Fitting a nanobody to a GCN5-related N-acetyltransferase

How do you grip a surface that mixes oil and charge? On this GCN5-related N-acetyltransferase from Actinomycetes, the site brings together leucines on strands, prolines in loops and the end of a helix, with acidic and basic residues scattered among them. A binder has to cover nonpolar surface while finding partners for the polar groups it takes away from water. All structures and binding effects here are predicted by computation, and none is measured in a laboratory.

The target sequence is: MEPGRRTERLDVRLHDYADPVVAELVEEVQQEYVVRYGGRDDTPVVPAQFRPPDGLVLVAWVDDEPAGCVAIRRAEVADPVGGPVAEMKRLYVRAAHRRNGLARALVRAAEDAAATAGYARLVLETGSRQPESIALYAAEGYEPVAAFGVYAGAPGARHLGKVLRRSPR

Our starting nanobody is: QVQLVESGGGLVQAGGSLRLSCTASGRTVSDLNVAWFRQAPGKEREFLATVLAPRNKAYYMDSVKGRFTISRDKGKNTVYLQMDSLKPEDTAVYYCTAAEPGGRGWDYWGQGTQVTVSS

Co-folded model of the target and the binder:
């Protein structure tokens, strides 16, 4: 590793789901799904789901260039533990930035945003053709949960979740 | 009953500054997700910034980032919006709003305070 590369400036910023930079990143991740699965993620989304207070879109900027994103929204799922559940969606890091721990940073930013907004749990859907994502989520403490959404019956789908640490009252 | 009361609006020259206050009653403001919105005449209401509850984490829309700062004063049960480098397009009624953490949508709204930025 060359000196100076670890000093890249990371800035995580709130964006509206309809912002052009978000649309570009979302299209890129959808094209990765086409390559890996032969189709896009068809889960219904409405931009309002990803706006405060119920949701957020975060974009990672490295040296003032957009490098990746993550979003959260309220999950409409039965929660056997009780309490409100958020869903993480659109986790994506551009190839040029993947070796810098950015995906982990975005996952942790989503967890912090969800916990701070009052969610008890964060769930997500990923798939068997994304082994790097599965490994990341396992390392971050995610565990299998009951399937949900339009891909609940899909054999390659994986549904993971993590109980969030709430702040003391 | 939770109530939010905005204050600090007024007339200011372009390039100037104002600080808006949002004082809560009926709840401790640091237990709520609090945000500022604005609405200019003939425009839809626009989200500007939020401070999320116990970790005091603030998020800003790009249109105001670097010019506006949201903060809380626990002792006064108040959320502030510091507005610097004001432009005529910042002219609007500014609303404070709050949400119960983990709830749905914004639960409580103030009545708004007018900010007018002259050129």
């Amino acid at each position: 590793m060359e000196p100076g590369r670890r000093t890249e400036r990371l800035d995580v910023r709130l964006h509206d789901y309809a912002d052009p930079v978000v649309a570009e990143l979302v299209e890129e991740v959808q094209q990765e799904y086409v390559v890996r699965y032969g189709g896009r993620d068809d889960t219904p989304v409405v931009p309002a789901q990803f706006r405060p207070p119920d949701g957020l879109v975060l974009v990672a900027w490295v040296d003032d260039e957009p490098a990746g994103c993550v979003a959260i929204r309220r999950a409409e799922v039965a929660d056997p533990v009780g309490g409100p559940v958020a869903e993480m969606k659109r986790l994506y890091v551009r190839a040029a930035h993947r070796r810098n721990g950015l995906a982990r940073a975005l996952v942790r930013a989503a967890e912090d945003a969800a916990a701070t907004a009052g969610y008890a749990r964060l769930v997500l859907e990923t798939g068997s053709r994304q082994p790097e994502s599965i490994a990341l989520y396992a390392a971050e403490g995610y565990e299998p949960v009951a399937a949900f959404g339009v891909y609940a019956g899909a054999p390659g789908a994986r549904h993971l979740g993590k109980v969030l640490r709430r702040s003391p009252r | 009953q939770v109530q939010l009361v905005e204050s600090g609006g007024g007339l200011v020259q372009a390039g100037g500054s104002l600080r808006l206050s949002c004082t809560a009653s009926g709840r401790t403001v640091s237990d709520l997700n609090v945000a500022w919105f604005r609405q200019a005449p003939g425009k839809e209401r626009e989200f500007l910034a939020t401070v999320l509850a116990p970790r005091n984490k603030a998020y800003y829309m790009d249109s105001v980032k670097g010019r506006f700062t949201i903060s809380r004063d626990k002792g006064k049960n108040t959320v502030y919006l510091q507005m610097d480098s004001l432009k005529p397009e910042d002219t609007a009624v500014y609303y404070c709003t709050a949400a119960e953490p983990g709830g749905r949508g914004w639960d409580y709204w103030g009545q708004g305070t007018q900010v007018t930025v002259s050129s």

Residues are numbered sequentially along each chain, without an antibody numbering scheme. At the outset, the nanobody's CDR2 loop lies by the target helix around Thr116, its CDR3 loop meets the target's Pro52 to Asp54 and Arg74, and its framework reaches the target's Leu14. Each variant is built on the running best and compared with it.

We begin in CDR2 with p.Leu52Tyr+p.Pro54Val, which is predicted to improve binding greatly. The binder's Leu52 touched the target's Thr116. Tyrosine keeps that contact, adds Ala117 and hydrogen bonds to the backbone of Pro53, apparently linking helix and loop. Binder position 54 trades the target's Ser167 for Thr116, while the binder's Arg55 and Lys57 pick up Ser167 and Thr116, respectively. The credit cannot be divided between the replacements, and both enter the running best.

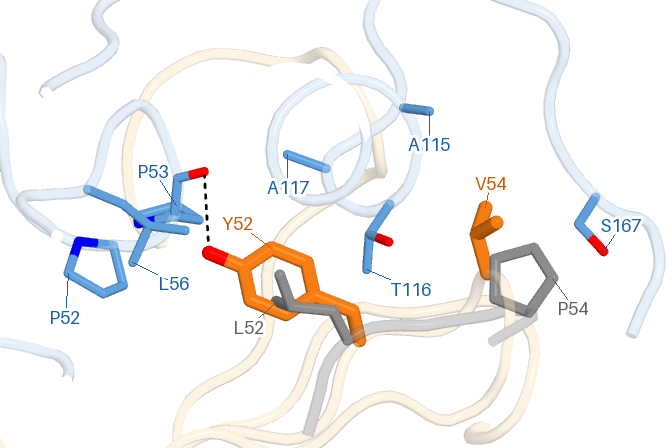
The replacements p.Leu52Tyr+p.Pro54Val near target Pro53, Thr116, Ala117 and Ser167, with old side chains in gray, new ones in orange and target residues in blue. Throughout, dashed lines are the polar contacts of just the one model drawn; the text goes by what most predictions agree on, which may be fewer bonds.

Next, p.Tyr59Gly is predicted to impair binding severely. This CDR2 tyrosine rests against the target's Leu14 and Leu56, and with glycine the complex can no longer be modelled reliably. Removing the ring probably uncovers a nonpolar patch, and may loosen the binder's backbone too. Tyrosine stays.

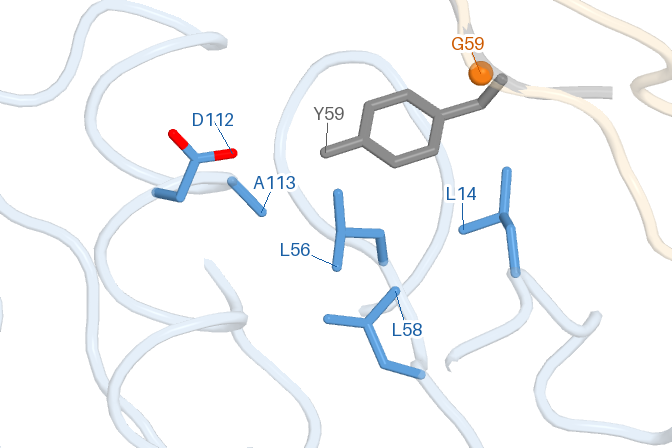
The replacement p.Tyr59Gly beside target Leu14, Leu56 and Leu58.

With p.Asn56Asp, also in CDR2, predicted binding is essentially unchanged. Neither side chain makes a lasting contact with the target, so the new charge presumably sits in solvent. We keep asparagine.

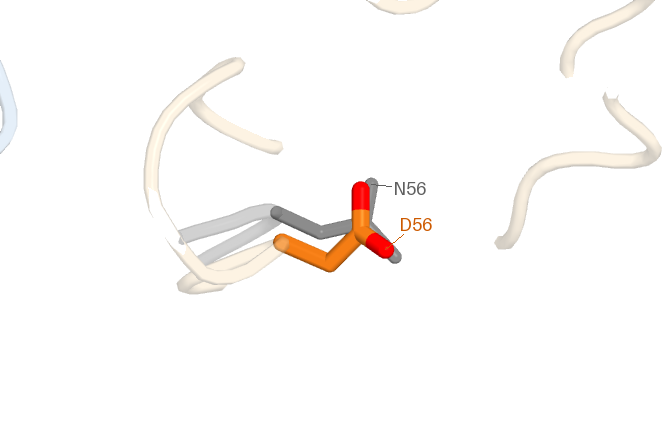
The replacement p.Asn56Asp, with no target residue close enough to draw.

One position earlier, p.Arg55Asp is predicted to impair binding greatly. The binder's arginine forms a salt bridge with the target's Asp112 and leans on Ser167. The variant yields no dependable structure, but a carboxylate here would plausibly repel Asp112. Arginine remains.

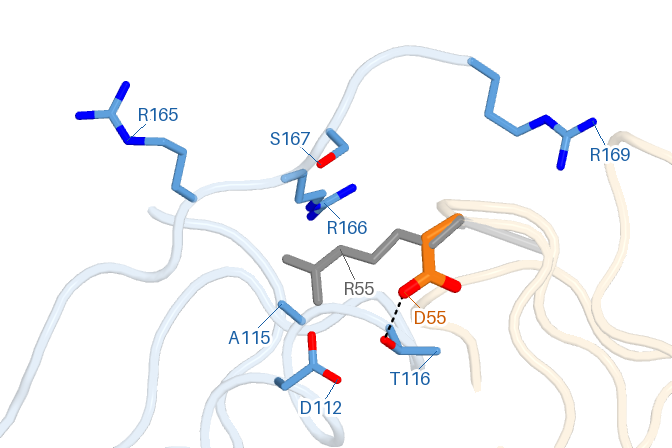
The replacement p.Arg55Asp near target Asp112, Thr116 and Ser167.

In CDR3, p.Ala99Arg is predicted to impair binding sharply. The binder's alanine sits against the target's Pro53, and with arginine the placement of the nanobody becomes uncertain. A long, charged side chain probably cannot fit where a methyl group meets a proline ring, so we retain alanine.

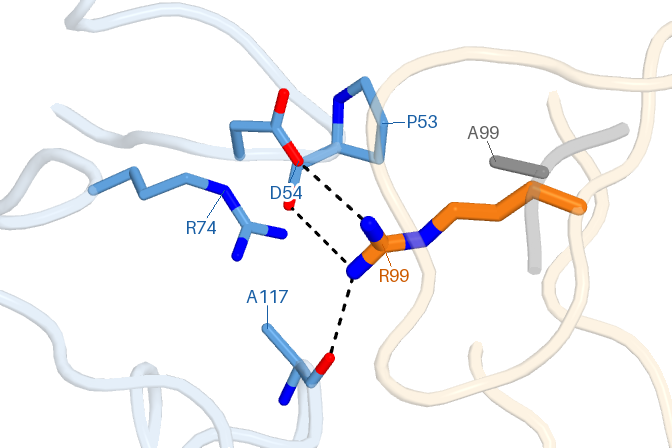
The replacement p.Ala99Arg beside target Pro53, Asp54 and Arg74.

Further along CDR3, p.Gly102Ser leaves predicted binding about where it was. The glycine backbone hydrogen bonds to the target's Arg74 and to the backbone of Ala117, whereas serine only grazes Arg74. Gains elsewhere may compensate: the binder's Lys57 and Lys65 form salt bridges with the target's Asp112 and Asp11, and the binder's Met61 meets the target's His15. Serine is not adopted.

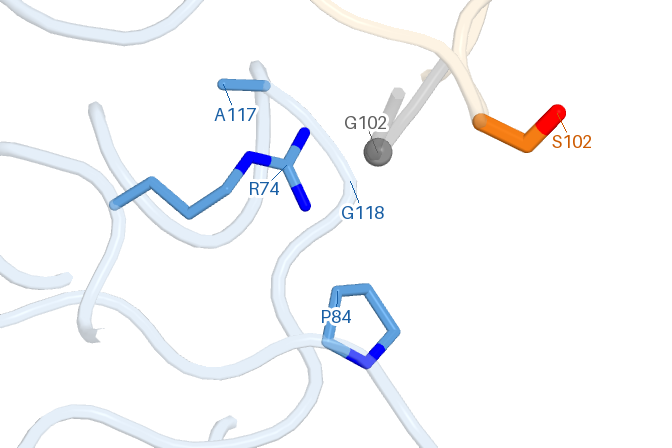
The replacement p.Gly102Ser near target Arg74 and Ala117.

At the same position, p.Gly102Leu is predicted to improve binding. Glycine's hydrogen bonds again drop out of the model, but leucine reaches the target's Pro84, and covering that nonpolar ring may be the advantage it has over serine. Meanwhile, the binder's Lys57 pairs with the target's Asp112, and the binder's Arg55 takes over from Val54 against the target's Thr116. Leu102 joins the running best.

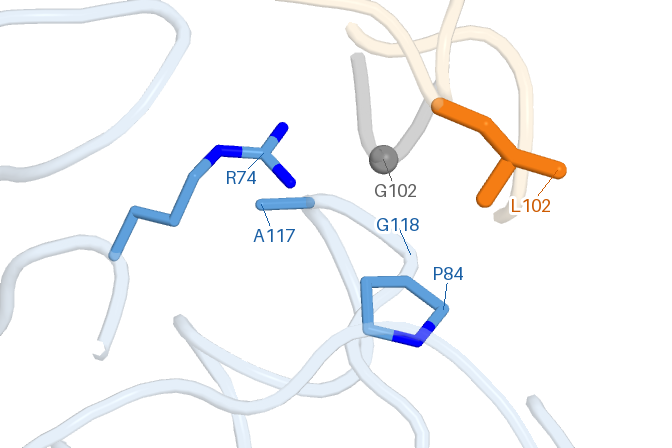
The replacement p.Gly102Leu among target Arg74, Pro84, Ala117 and Gly118.

Over in CDR1, p.Val29Leu is predicted to improve binding. Neither valine nor leucine engages the target consistently, so the contacts do not explain the gain. An effect on the nanobody's own loop structure is conceivable. We carry Leu29 forward.

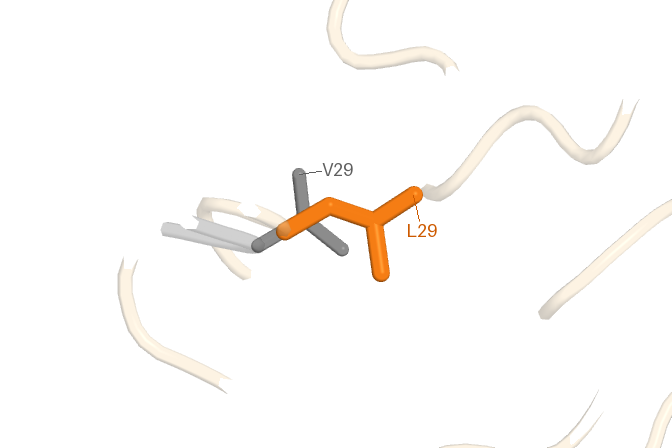
The replacement p.Val29Leu, with no target residue within drawing distance.

Back in CDR2, p.Tyr59His is predicted to impair binding. The binder's tyrosine now contacts the target's Leu56 and Ala113, and histidine holds only Ala113. The binder's Tyr52 also lets go of the target's Pro53, hydrogen bond included, and the binder's Met61 leaves the target's Leu14. New contacts from binder Val54 to target Gly118 and from binder Asp62 to target Arg13 appear not to make up for this. Together with the glycine result, this suggests that the patch prefers a large, mostly nonpolar ring. We keep tyrosine.

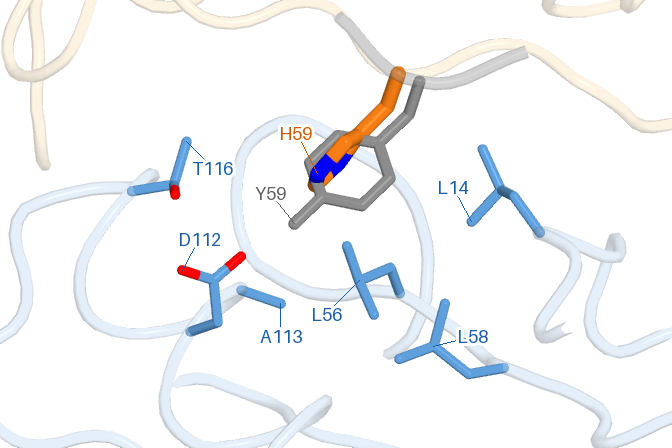
The replacement p.Tyr59His near target Leu14, Leu56 and Ala113.

For p.Trp106Leu in CDR3, the prediction is that binding is greatly impaired. The binder's tryptophan lies against the target's Pro52 and Pro53 and hydrogen bonds to the Pro52 backbone. With leucine, no trustworthy arrangement emerges. Aromatic faces pair well with prolines, and leucine offers neither that face nor a side-chain hydrogen-bond donor, so either loss could matter. Tryptophan stays.

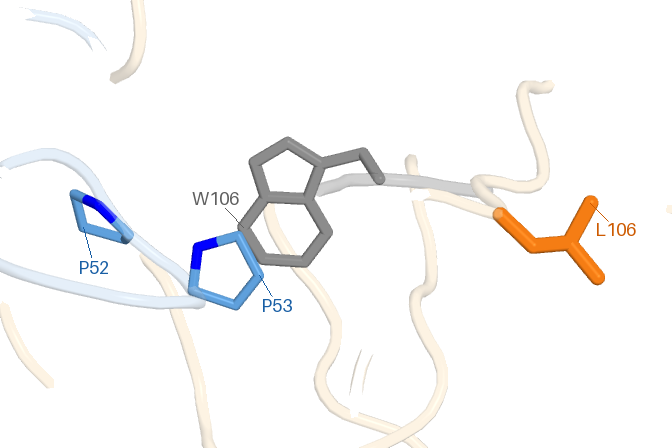
The replacement p.Trp106Leu by target Pro52 and Pro53, with the variant laid onto the earlier design's pose.

The replacement p.Thr50Val in CDR2 makes no appreciable difference to predicted binding. These similarly shaped side chains both just brush the target's Pro52, which suggests that the hydroxyl contributes little to the interface. Threonine is retained.

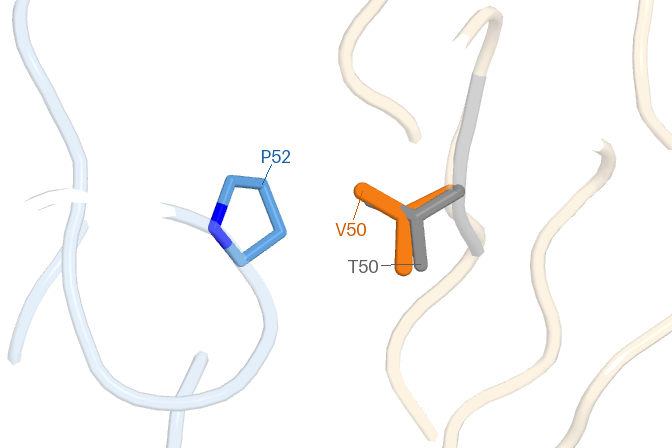
The replacement p.Thr50Val next to target Pro52.

Reversing a CDR3 charge with p.Asp107Lys is predicted to improve binding. Neither residue holds a contact with the target, but the binder's Leu102 gains the target's Ala117, and the backbone of the binder's Arg104 gains a hydrogen bond to the target's Asp54. The benefit may be indirect, through loop shape or longer-range electrostatics. Lys107 becomes part of the running best.

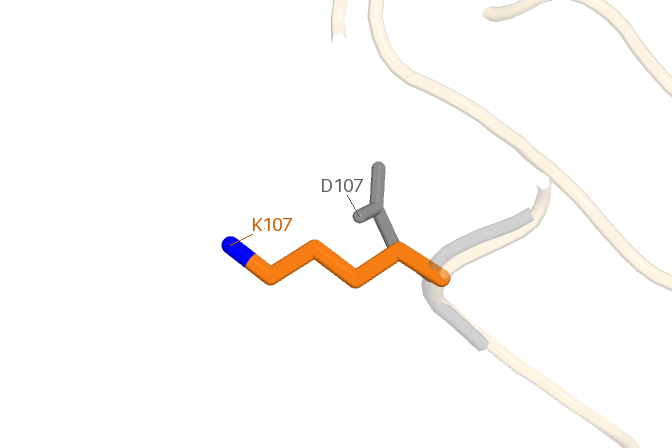
The replacement p.Asp107Lys, with no target residue near enough to show.

Returning to CDR2, p.Arg55Asn has little effect on predicted binding. By now the binder's arginine pairs with the target's Asp112, touches Ala115 and Thr116, and hydrogen bonds to the backbone of Arg165. Asparagine settles for contact and a hydrogen bond with Thr116. So this salt bridge looks dispensable, perhaps because the binder's Lys57 also pairs with the target's Asp112. The earlier trouble with aspartate may lie more in its negative charge, although that comparison used a different running best. We leave arginine in place.

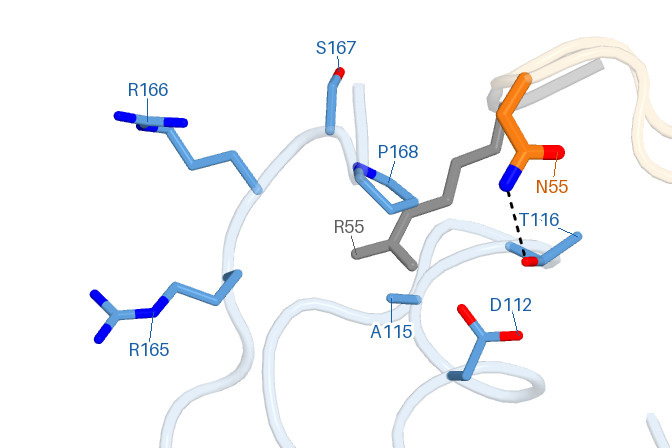
The replacement p.Arg55Asn near target Asp112, Ala115, Thr116 and Arg165.

Next door, p.Val54Ile is predicted to leave binding much the same. The binder's valine skims the target from Ala115 to Gly118, and isoleucine makes firmer contact with Thr116. The extra carbon seems to buy little at this spot, and valine stays.

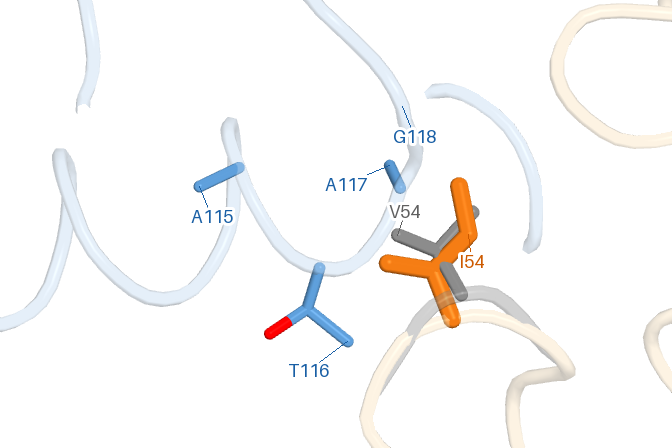
The replacement p.Val54Ile alongside target Ala115 to Gly118.

Changing CDR2 and CDR3 together, p.Lys57Pro+p.Leu102Gly is predicted to impair binding severely. The binder's Lys57 pairs with the target's Asp112 and touches Thr116. The binder's Leu102 now covers the target's Pro84, Ala117, Gly118 and Tyr119, with its backbone hydrogen bonded to Arg74. The variant has no reliable bound structure. Proline removes a charge and constrains the backbone, while glycine gives up nonpolar cover, but we cannot apportion the damage. Neither is kept.

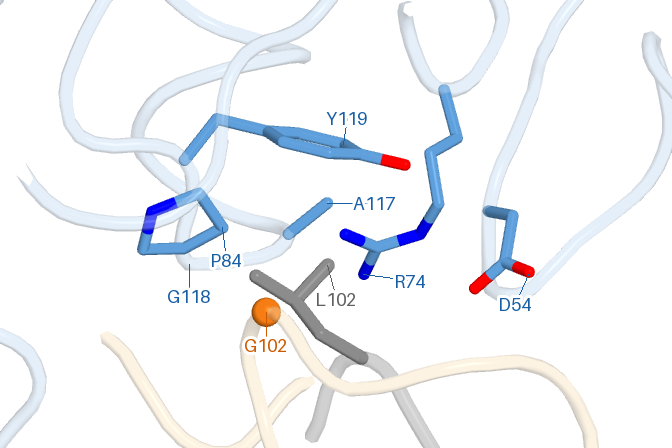
The p.Leu102Gly replacement of this variant near target Arg74, Pro84, Ala117 and Tyr119.

The pair p.Tyr52Phe+p.Leu102Gly is predicted to impair binding greatly as well. Phenylalanine keeps the target's Thr116 and Ala117 but, lacking the hydroxyl, loses the hydrogen bond to Pro53 and the contact with it. Glycine hydrogen bonds through its backbone to the target's Arg74 and Ala117 but gives up leucine's nonpolar contacts. Elsewhere, the binder's Arg55 loses the target's Thr116 and Arg165, the salt bridge from binder Lys57 breaks, and binder Lys65 approaches the like-charged target Arg13. The binder's Val54 and Gly103 gain contacts with the target's Thr116 and Arg74, apparently too little in return. The hydroxyl's own share is not isolated, and the running best is unchanged.

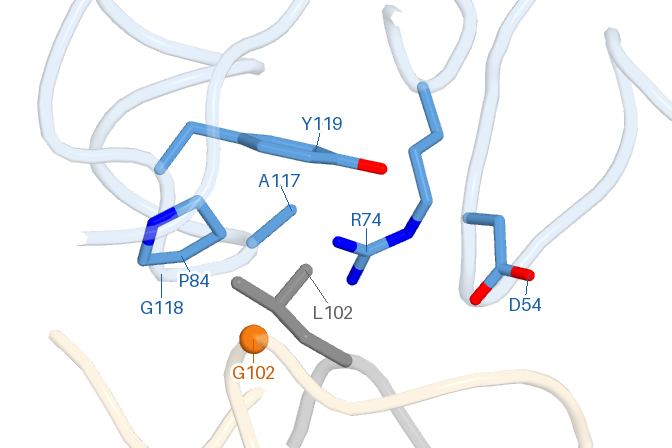
The p.Leu102Gly replacement of this variant among target Arg74, Pro84, Ala117 and Gly118.

With p.Arg104Tyr in CDR3, predicted binding holds roughly steady. The binder's arginine forms a salt bridge with the target's Glu76 but also lies against the positively charged Arg74. Tyrosine keeps the Arg74 contact and the backbone hydrogen bond to the target's Asp54. Losing an attraction and a repulsion together may simply cancel out. Arginine is retained.

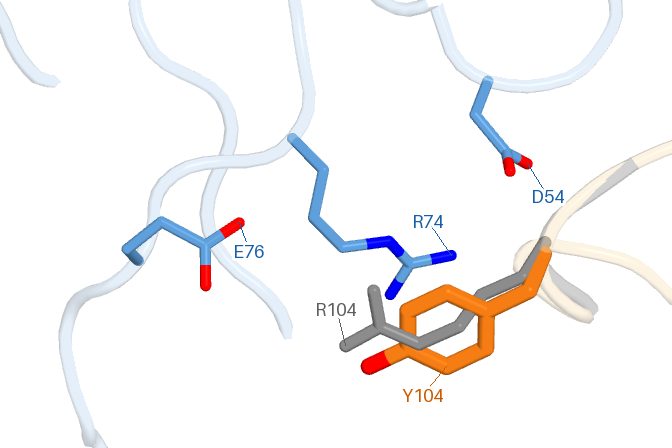
The replacement p.Arg104Tyr beside target Asp54, Arg74 and Glu76.

The best design overall therefore carries p.Val29Leu+p.Leu52Tyr+p.Pro54Val+p.Gly102Leu+p.Asp107Lys. It is predicted to bind far better than the starting nanobody, and its interface is modelled with confidence.

Its sequence is: QVQLVESGGGLVQAGGSLRLSCTASGRTLSDLNVAWFRQAPGKEREFLATVYAVRNKAYYMDSVKGRFTISRDKGKNTVYLQMDSLKPEDTAVYYCTAAEPLGRGWKYWGQGTQVTVSS

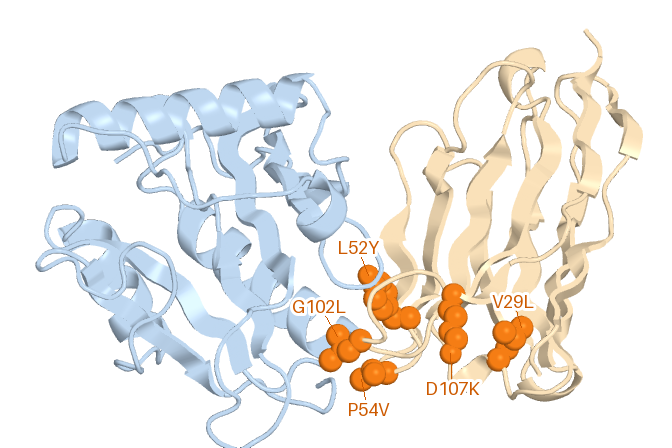
The whole final complex, with the target in pale blue, the binder in pale orange and the side chains that differ from the start as orange spheres.

So what does this target want? The predictions favor a binder that covers its prolines and leucines: Trp106 on the target's Pro52 and Pro53, a small Ala99 beside the target's Pro53, Tyr59 over the target's Leu56, and Leu102 reaching the target's Pro84. They also favor the binder's Tyr52, spanning the target's Pro53 and the helix end, and its Lys57, facing the target's Asp112, though these were changed only alongside other residues. Binder Leu29 and Lys107 are favored without any steady contact of their own.

There is latitude at binder positions 50, 54, 56 and 104, where the single replacements tried are predicted to be neutral, and position 55 accepts either arginine or asparagine. What the predictions advise against is negative charge at binder position 55, a bulky charged residue at 99, and smaller substitutes for the aromatic rings at 59 and 106.